The target is the copper chaperone CopZ from Bacillota, or one domain of it: MESKVLRIKDLACPDCAKNIEQVLKRNKGIFNAEVSFMTGKLTVDYDPGVINLDDIKKTVGKLGYELAE

The starting design is a minibinder of 88 residues: SNMSSRAARIFAKLKATVRPKPFEKLLRVYEAFRESGGDVEAVARAARSLPADFIAWVAKKIREEAGDDPEMRRFAEVLEEVARERMS

The predicted pose of the binder on its target:
Amino acid sequence: MESKVLRIKDLACPDCAKNIEQVLKRNKGIFNAEVSFMTGKLTVDYDPGVINLDDIKKTVGKLGYELAE
Amino acid sequence: SNMSSRAARIFAKLKATVRPKPFEKLLRVYEAFRESGGDVEAVARAARSLPADFIAWVAKKIREEAGDDPEMRRFAEVLEEVARERMS
Repeated sequence: MESKVLRIKDLACPDCAKNIEQVLKRNKGIFNAEVSFMTGKLTVDYDPGVINLDDIKKTVGKLGYELAE
Repeated sequence: SNMSSRAARIFAKLKATVRPKPFEKLLRVYEAFRESGGDVEAVARAARSLPADFIAWVAKKIREEAGDDPEMRRFAEVLEEVARERMS
């Protein structure tokens, strides 16, 4: 298990933050995903043997968000 | 402004929830919708800098509050289409 902290650019609303968490948690290899609306901080716990950071960025990117480290 | 009172109430609720910069961009999207007569491509261009997920959320909120307002119902429909195309 690896844990990563990323920043989500341009979060517009609190329900948007909750949706990002829910979408990520549906992916195999994601153990937890927490998004702070106030700071834009994404904390994700994942299995790098199942899913990688690029896959996580693509998933969030389909929702229309950019991630920065 | 020629905005209906229903539209004004909807945007007031959105302004209370949405961060200022995305809200200002949303107002420009609404302007594009009105100026284009509801053209999906024009609205999509105006909305390109907003997250698709946020556009879908806005459409949902507008549908919840639109009642019988035909302009607001059409705006929500167009936003839904824009979001769907971007997330497919």

The site on CopZ includes the stretch from Asp10 to Ile20, the loop residues Phe37 and Met38, and a helix end and loop running from Lys62 to Tyr65. The binder meets it with Arg19 and Pro51 from loops, Pro22 from helix 2, Ala52, Asp53, Phe54 and Trp57 from helix 4, and Met87 from helix 5. All structures and outcomes here are computed predictions, and none comes from an experiment. Each variant is made from the best design so far, called the template, and is compared with it.

Problem: What happens when the binder's Arg19 changes to Gln and Pro51 to Ser? Arg19 hydrogen-bonds to the target backbone at Ala12, Phe37 and Met38 and rests against Phe37, while Pro51 lies against the target's Tyr65.

Solution: The variant is far less likely to bind, by the model, and is set aside. It has no reliable placement on CopZ. The shorter reach of Gln or a more flexible loop at Ser51 could be responsible.

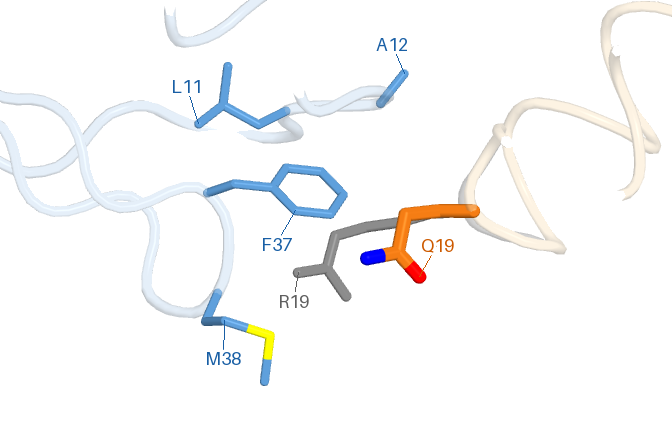
Arg19 to Gln is shown with the old side chain in gray, the new one in orange, and target Leu11, Ala12, Phe37 and Met38 in blue. The close-ups each come from a single predicted structure, whose polar contacts are dashed; the description keeps to bonds found in a majority of the models.

Problem: The binder's Asp53 hydrogen-bonds to the target's Asn19 and Tyr65, makes a backbone hydrogen bond with Leu63, and nestles against Leu63 and Tyr65. What does changing Asp53 to Asn do?

Solution: The change is predicted to boost binding, and this variant becomes the template. Asn53 keeps those contacts and adds a hydrogen bond to the backbone of the target's Cys16. Its amide can donate a hydrogen bond where a carboxylate cannot, and a neutral group probably costs less to bury beside Leu63.

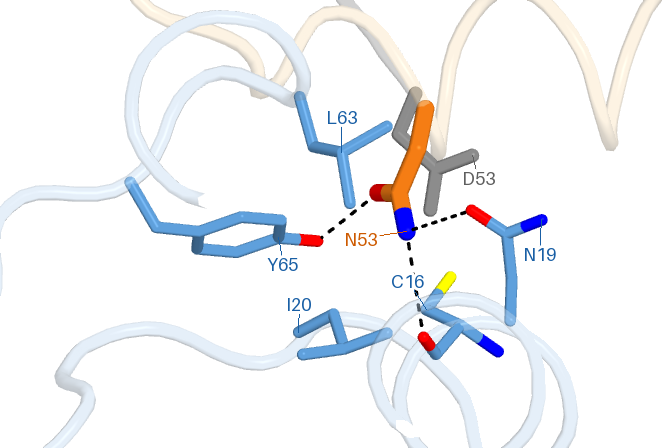
Asp53 to Asn is shown among target Cys16, Asn19, Ile20, Leu63 and Tyr65.

Problem: What follows from changing the binder's Arg19 to Leu and Met87 to Phe? In this template, Arg19 bonds to the target backbone at Ala12 and Phe37 and leans on Phe37, and Met87 contacts the target's Leu63.

Solution: Predicted affinity falls sharply, so the template stays. Leu19 retains the backbone bond with Ala12 and the packing against Phe37, and Phe87 still meets Leu63. The hydrogen bond to the Phe37 backbone disappears, since a hydrocarbon side chain cannot supply it. That is a plausible cause, though Phe87 may contribute.

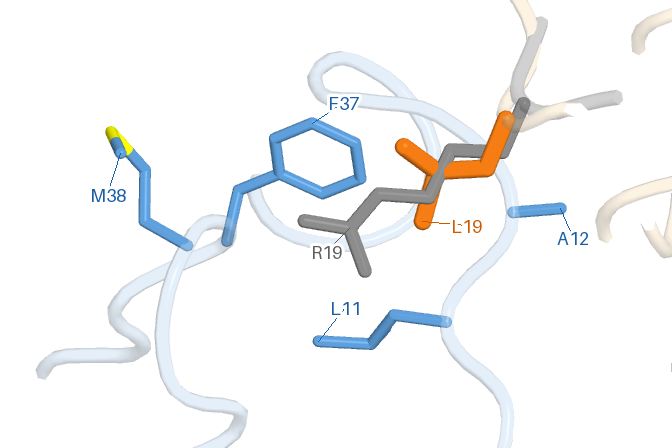
Arg19 to Leu is shown beside target Leu11, Ala12, Phe37 and Met38.

Problem: The binder's Ala52, at the start of helix 4, shares a backbone hydrogen bond with the target's Leu63. How does Ala52 to Phe fare?

Solution: It is predicted to destabilize the complex greatly and is not kept. The model finds no dependable bound arrangement. Because the two backbones come close here, a large ring may simply have no room.

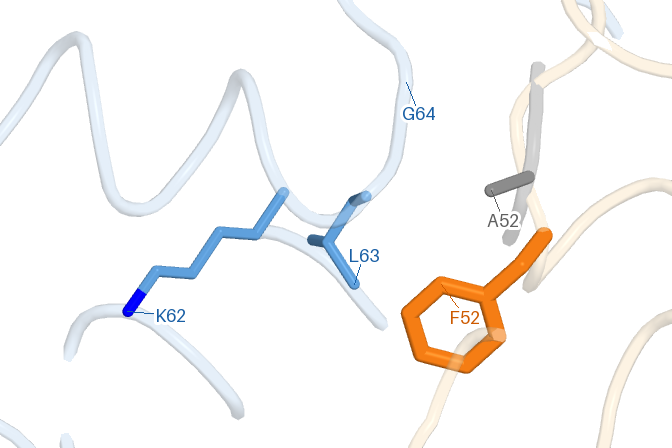
Ala52 to Phe is shown with target Lys62, Leu63 and Gly64.

Problem: What if the binder's Arg19 changes to Phe and Asn53 to Glu? Arg19 engages the target's Ala12 and Phe37, and Asn53 hydrogen-bonds to its Cys16, Asn19, Leu63 and Tyr65.

Solution: Predicted affinity falls a long way, and neither change is retained. The binder's position becomes uncertain. Phe lacks the hydrogen-bond donors of Arg, and Glu returns a negative charge to position 53 on a longer side chain, so either could be at fault.

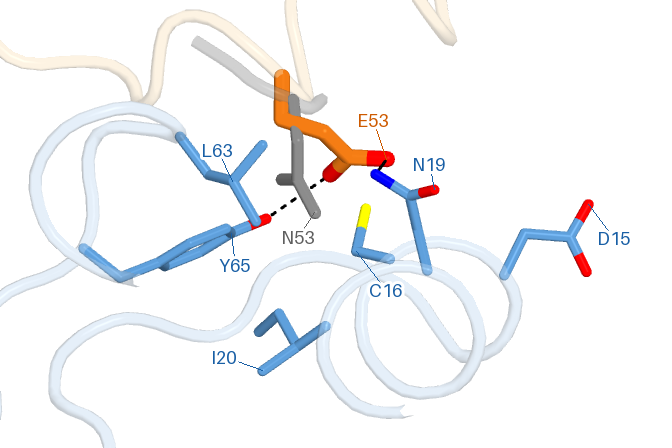
Asn53 to Glu is shown among target Asp15, Cys16, Asn19, Ile20, Leu63 and Tyr65.

Problem: What comes of changing the binder's Arg9 to Glu, Thr17 to Val and Pro70 to Glu? Thr17, in helix 1, only grazes the target's Ala12, Cys13 and Pro14. Arg9 in helix 1 and Pro70 in helix 5 have no lasting contact with CopZ.

Solution: Together they are predicted to stabilize the complex, and all three join Asn53 in the template. Val17 grazes the same residues and neither Glu engages the target, so the contacts do not explain the gain. An effect on the binder's own fold or charge is possible, but no single change can be credited.

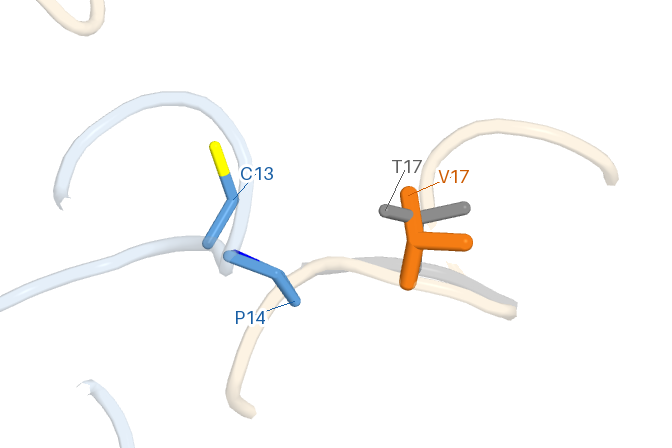
Thr17 to Val is shown near target Cys13 and Pro14.

Problem: The binder's Arg19 now bonds to the target backbone at Ala12, Phe37 and Met38, and Ala52 bonds to it at Leu63. What is the effect of Arg19 to Gln with Ala52 to Gln?

Solution: The pair is predicted to diminish binding greatly and is dropped. The backbone bonds with Ala12 and Leu63 survive, and Gln19 lies against Ala12 and Phe37. However, the bonds to Phe37 and Met38 vanish, as does the packing of the binder's Met87 against Leu63. Gln19 is probably too short to stand in for Arg, and Gln52 may disturb the fit near Leu63.

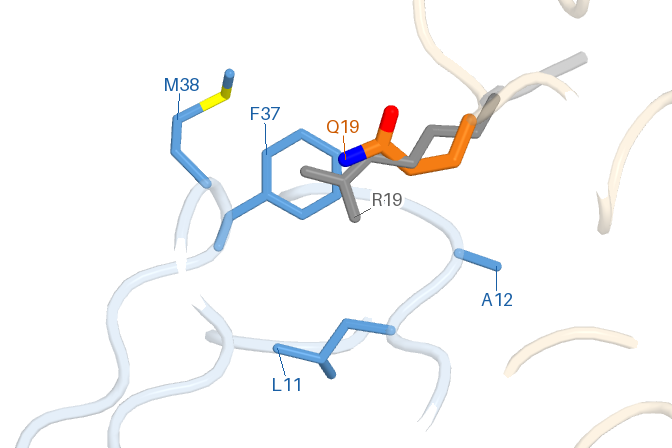
Arg19 to Gln is shown next to target Leu11, Ala12, Phe37 and Met38.

Problem: Neither Ala16 in the binder's helix 1 nor Glu77 in its helix 5 is in steady touch with CopZ. What happens on changing Ala16 to Glu and Glu77 to Asp?

Solution: Predicted affinity rises, and both changes enter the template. The new residues also make no consistent contact with the target, so the interface offers no explanation, and the two effects cannot be separated.

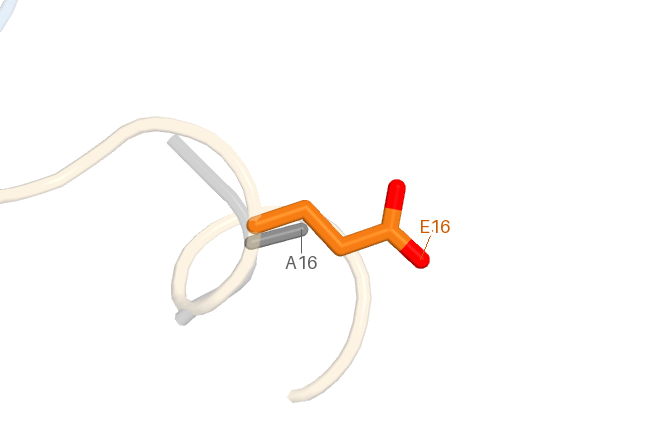
Ala16 to Glu is shown, with no target residue near enough to be drawn.

Problem: The binder's loop residue Val18 lightly brushes the target's Ala12 and Cys13. What does Val18 to Leu do?

Solution: By the model, this variant is much less likely to bind, and Val18 stays. No trustworthy complex emerges. The light contacts of Val hardly account for so large an effect, though a longer side chain might displace the loop that carries Arg19.

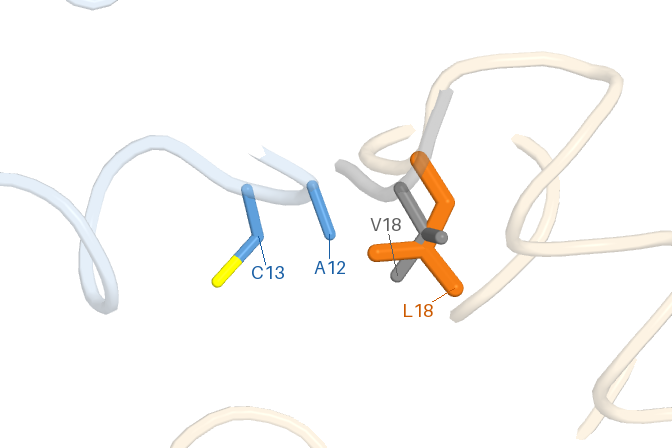
Val18 to Leu is shown beside target Ala12 and Cys13.

Problem: How does the binder respond to Arg19 to Gly with Lys61 to Glu? Arg19 here bonds to the target backbone at Leu11, Ala12, Phe37 and Met38 and rests on Phe37. Lys61, in helix 4, just reaches the target's Asp15.

Solution: The changes are predicted to destabilize the complex severely and are discarded. The model cannot place the binder with confidence. Gly removes the side chain that spans the target's loops, and Glu61 could be repelled by Asp15, so both are plausible contributors.

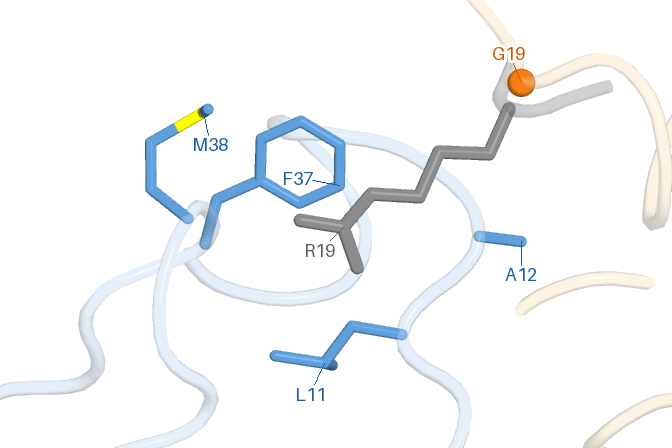
Arg19 to Gly is shown with target Leu11, Ala12, Phe37 and Met38, the variant being overlaid on the template's pose.

Problem: The binder's Pro51 sits against the target's Tyr65, in the loop leading into helix 4. What is the result of Pro51 to Trp?

Solution: Predicted affinity falls steeply, leaving the template as it is. No well-defined binding mode is found. The small, rigid proline probably shapes the approach to helix 4, whereas Trp both frees the backbone and adds considerable bulk.

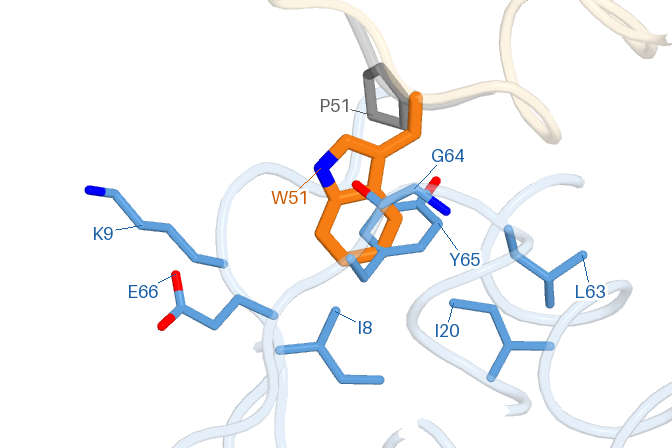
Pro51 to Trp is overlaid on the template's pose, with target Ile8, Lys9, Ile20, Leu63, Gly64, Tyr65 and Glu66.

Problem: What if the binder's Arg19 changes to Tyr, Ala52 to Met and Met87 to Tyr? Arg19 links the target's loops at Leu11, Ala12, Phe37 and Met38, while Ala52 and Met87 both meet its Leu63.

Solution: The model rates this variant far less likely to bind, and it is not adopted. Its contacts are too uncertain to read. Losing the Arg hydrogen bonds and crowding Leu63 are both reasonable explanations.

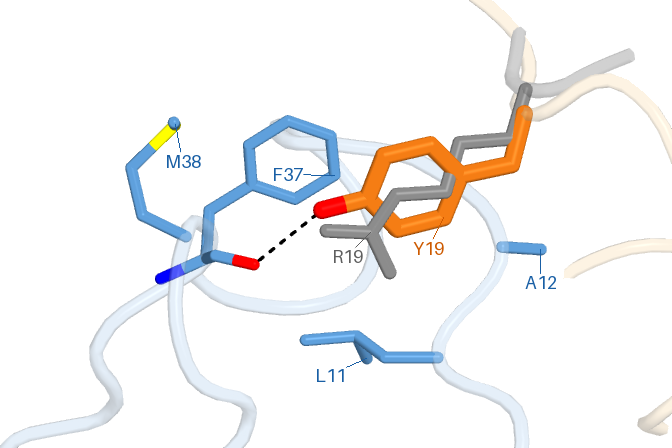
Arg19 to Tyr is shown with target Leu11, Ala12, Phe37 and Met38.

Problem: The binder's Val17 skims the target's Ala12, Cys13 and Pro14, while Ala52 bonds to the backbone of the target's Leu63 and Met87 lies against that residue. What follows from Val17 to Met, Ala52 to Asp and Met87 to Glu?

Solution: The combination is predicted to diminish binding severely, and none of it is kept. The model settles on no convincing complex. Placing carboxylates beside the nonpolar Leu63 is probably costly, although a part for Met17 cannot be excluded.

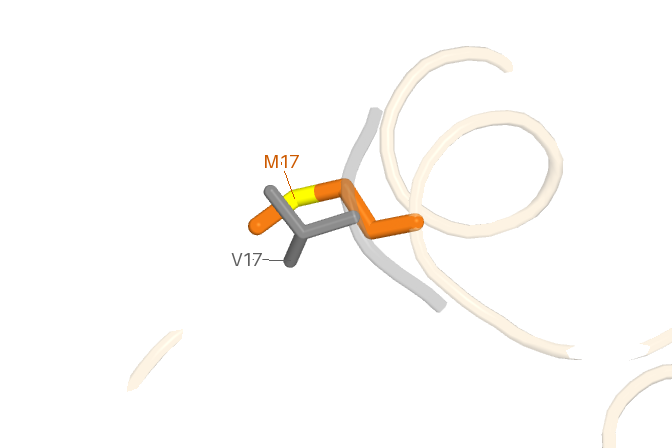
Val17 to Met is shown, with no target residue close enough to appear.

Problem: What happens with the binder's Ala52 to Pro and Met87 to Phe? Both old residues contact the target's Leu63, Ala52 by a backbone hydrogen bond and Met87 by packing.

Solution: There is a large fall in predicted affinity, and the template stands. Pro52 presses against the target's Leu63 and Gly64 but loses the hydrogen bond, since proline has no backbone NH. Phe87 makes only glancing contact with Lys62 and Leu63. Either loss could matter.

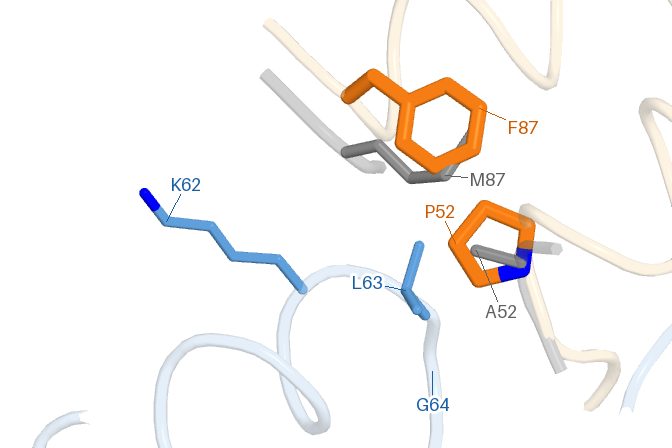
Ala52 to Pro and Met87 to Phe are shown around target Lys62, Leu63 and Gly64.

Problem: The binder's Trp57 covers the target's Cys13 and Asp15 and hydrogen-bonds to Asp15, while Ala52 bonds to the backbone of the target's Leu63. How do Ala52 to Val and Trp57 to Phe fare together?

Solution: They are predicted to destabilize the complex markedly and are left behind. Val52 keeps the backbone bond and adds packing against Leu63, and Phe57 still covers Cys13 and Asp15 but has no hydrogen bond. Elsewhere in the binder, Asn53 gains packing against Cys16 and Asn19, Arg19 loses its bond to Leu11, and Met87 loses its packing against Leu63. The added packing apparently cannot make up for the missing indole NH and the other lost contacts.

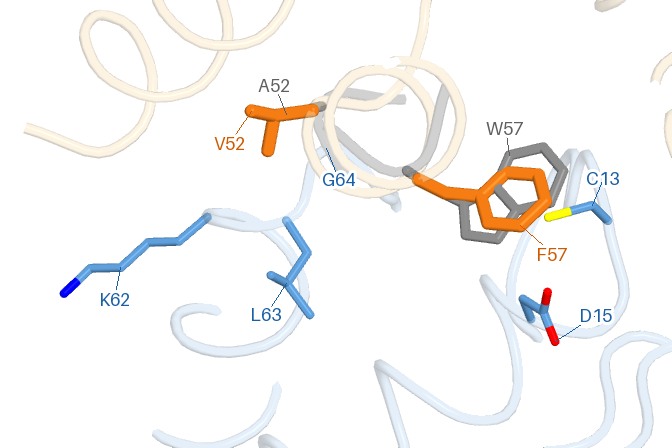
Ala52 to Val and Trp57 to Phe are shown with target Cys13, Asp15, Lys62, Leu63 and Gly64.

Problem: What comes of the binder's Val18 to Ala, Asn53 to His and Trp57 to Val? On the target, Val18 brushes Ala12 and Cys13, Asn53 bonds to Cys16, Asn19, Leu63 and Tyr65, and Trp57 engages Cys13 and Asp15.

Solution: Predicted affinity falls heavily, so the template is unchanged. Ala18 keeps the light contacts. His53 fits against Cys16, Asn19, Ile20, Leu63 and Tyr65 but lacks the bond to Cys16, and Val57 touches Asp15 and Cys16 without a hydrogen bond. The binder's Phe54 gains contact with Cys13, while Ala52 loses its bond to Leu63. This suggests a shift of helix 4 that trades well-placed hydrogen bonds for packing.

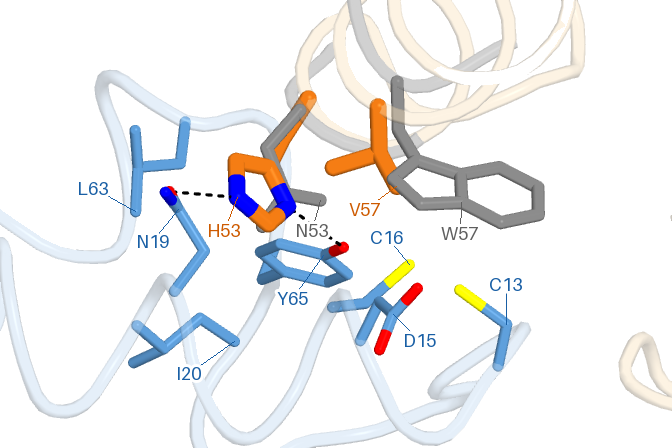
Asn53 to His and Trp57 to Val are shown among target Cys13, Asp15, Cys16, Asn19, Ile20, Leu63 and Tyr65.

Problem: What does the binder's Ala52 to Pro do on its own? Ala52 shares its backbone hydrogen bond with the target's Leu63.

Solution: It is predicted to diminish binding greatly, and Ala52 remains. Pro52 again touches the target's Leu63 and Gly64 without the hydrogen bond, so the penalty does not require Phe87. The missing NH is a likely cause, and the result with Phe52 suggests that size matters here too.

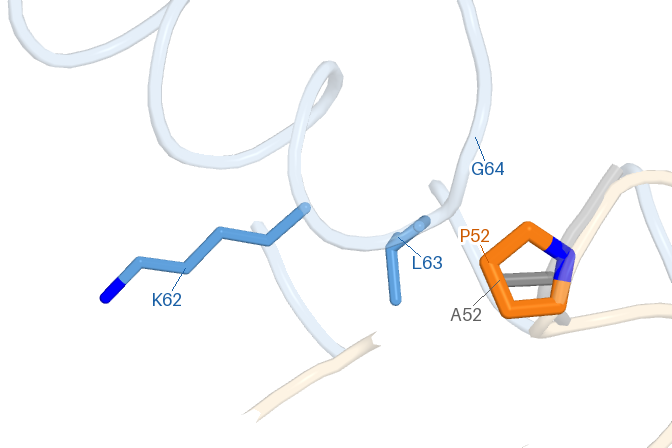
Ala52 to Pro is shown beside target Lys62, Leu63 and Gly64.

Problem: The binder's Arg19 bonds to the target backbone at Leu11, Ala12, Phe37 and Met38 and leans on Phe37. What is the effect of Arg19 to Tyr alone?

Solution: The variant is far less likely to bind, by the model, and is set aside. Tyr19 preserves the backbone bond with Ala12 and the packing against Phe37, and the binder's Asn53 gains packing against Cys16. The bonds to Leu11, Phe37 and Met38 are gone. This single change points to the guanidinium group of Arg as the important feature, in keeping with every other replacement tried here.

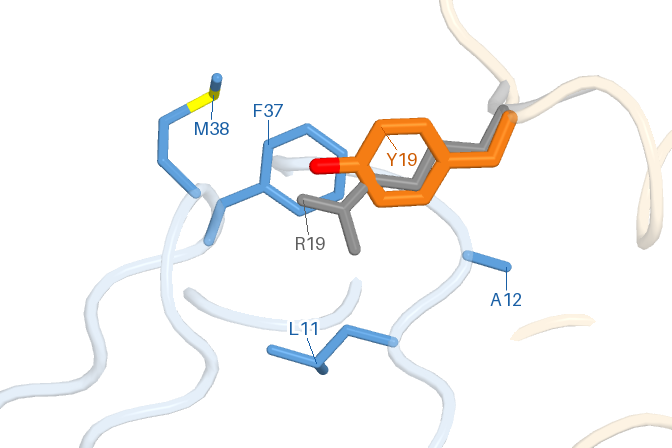
Arg19 to Tyr is shown near target Leu11, Ala12, Phe37 and Met38.

Problem: What happens when the binder's Pro51 changes to Leu and Trp57 to Ile? Pro51 rests on the target's Tyr65, and Trp57 lies over its Cys13 and Asp15, with a hydrogen bond to Asp15.

Solution: The pair is predicted to destabilize the complex greatly and is not carried forward. Leu51 contacts the target's Gly64 and Tyr65, and Ile57 contacts Asp15, Cys16 and Asn19 with no hydrogen bond. The binder's Ala52 and Asn53 lose their backbone bonds with Leu63, and Asn53 also loses its bond to Cys16. One or both changes probably unseat the start of helix 4.

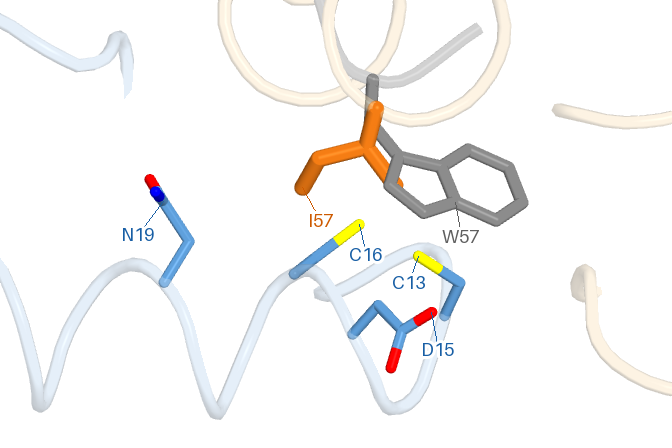
Trp57 to Ile is shown with target Cys13, Asp15, Cys16 and Asn19.

The best design overall carries Arg9 to Glu, Ala16 to Glu, Thr17 to Val, Asp53 to Asn, Pro70 to Glu and Glu77 to Asp. Its predicted affinity is far above that of the starting design, and its interface is modelled with confidence.

Its sequence is: SNMSSRAAEIFAKLKEVVRPKPFEKLLRVYEAFRESGGDVEAVARAARSLPANFIAWVAKKIREEAGDDEEMRRFADVLEEVARERMS

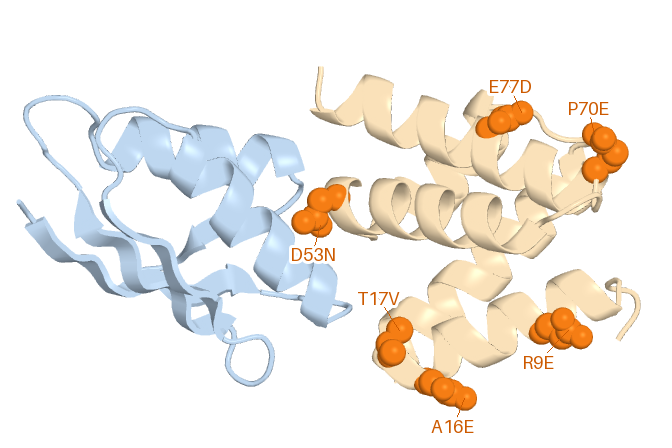
The whole final complex is shown with the target in pale blue, the binder in pale orange, and the side chains that differ from the start as orange spheres.

Against CopZ, the predictions favor a binder that hydrogen-bonds to the target's exposed backbone and packs closely around those bonds. Binder position 19 is best served by Arg, whose long, donor-rich side chain reaches the target backbone at Leu11, Phe37 and Met38. Position 53 favors the compact, neutral amide of Asn, which bonds to the target's Cys16, Asn19 and Tyr65. Position 52 favors a small residue with a free backbone NH, as in Ala, to pair with the target's Leu63. In the adjoining binder loops, Val18 is preferred to Leu and Pro51 to Trp.

The predictions also support keeping the binder's Trp57, an aromatic donor to the target's Asp15, and its Met87, a flexible nonpolar partner for Leu63, although both are changed only alongside other residues. The binder's Pro22 and Phe54 provide nonpolar contact around the target's Ala12 and remain untested. Changes at the edge of the interface or away from it, which together make the binder more acidic, are favored as groups for reasons the contacts do not reveal. By the model, the things to avoid are replacing Arg19, putting bulk or proline at position 52, placing a negative charge at position 53, and giving up hydrogen bonds for extra packing.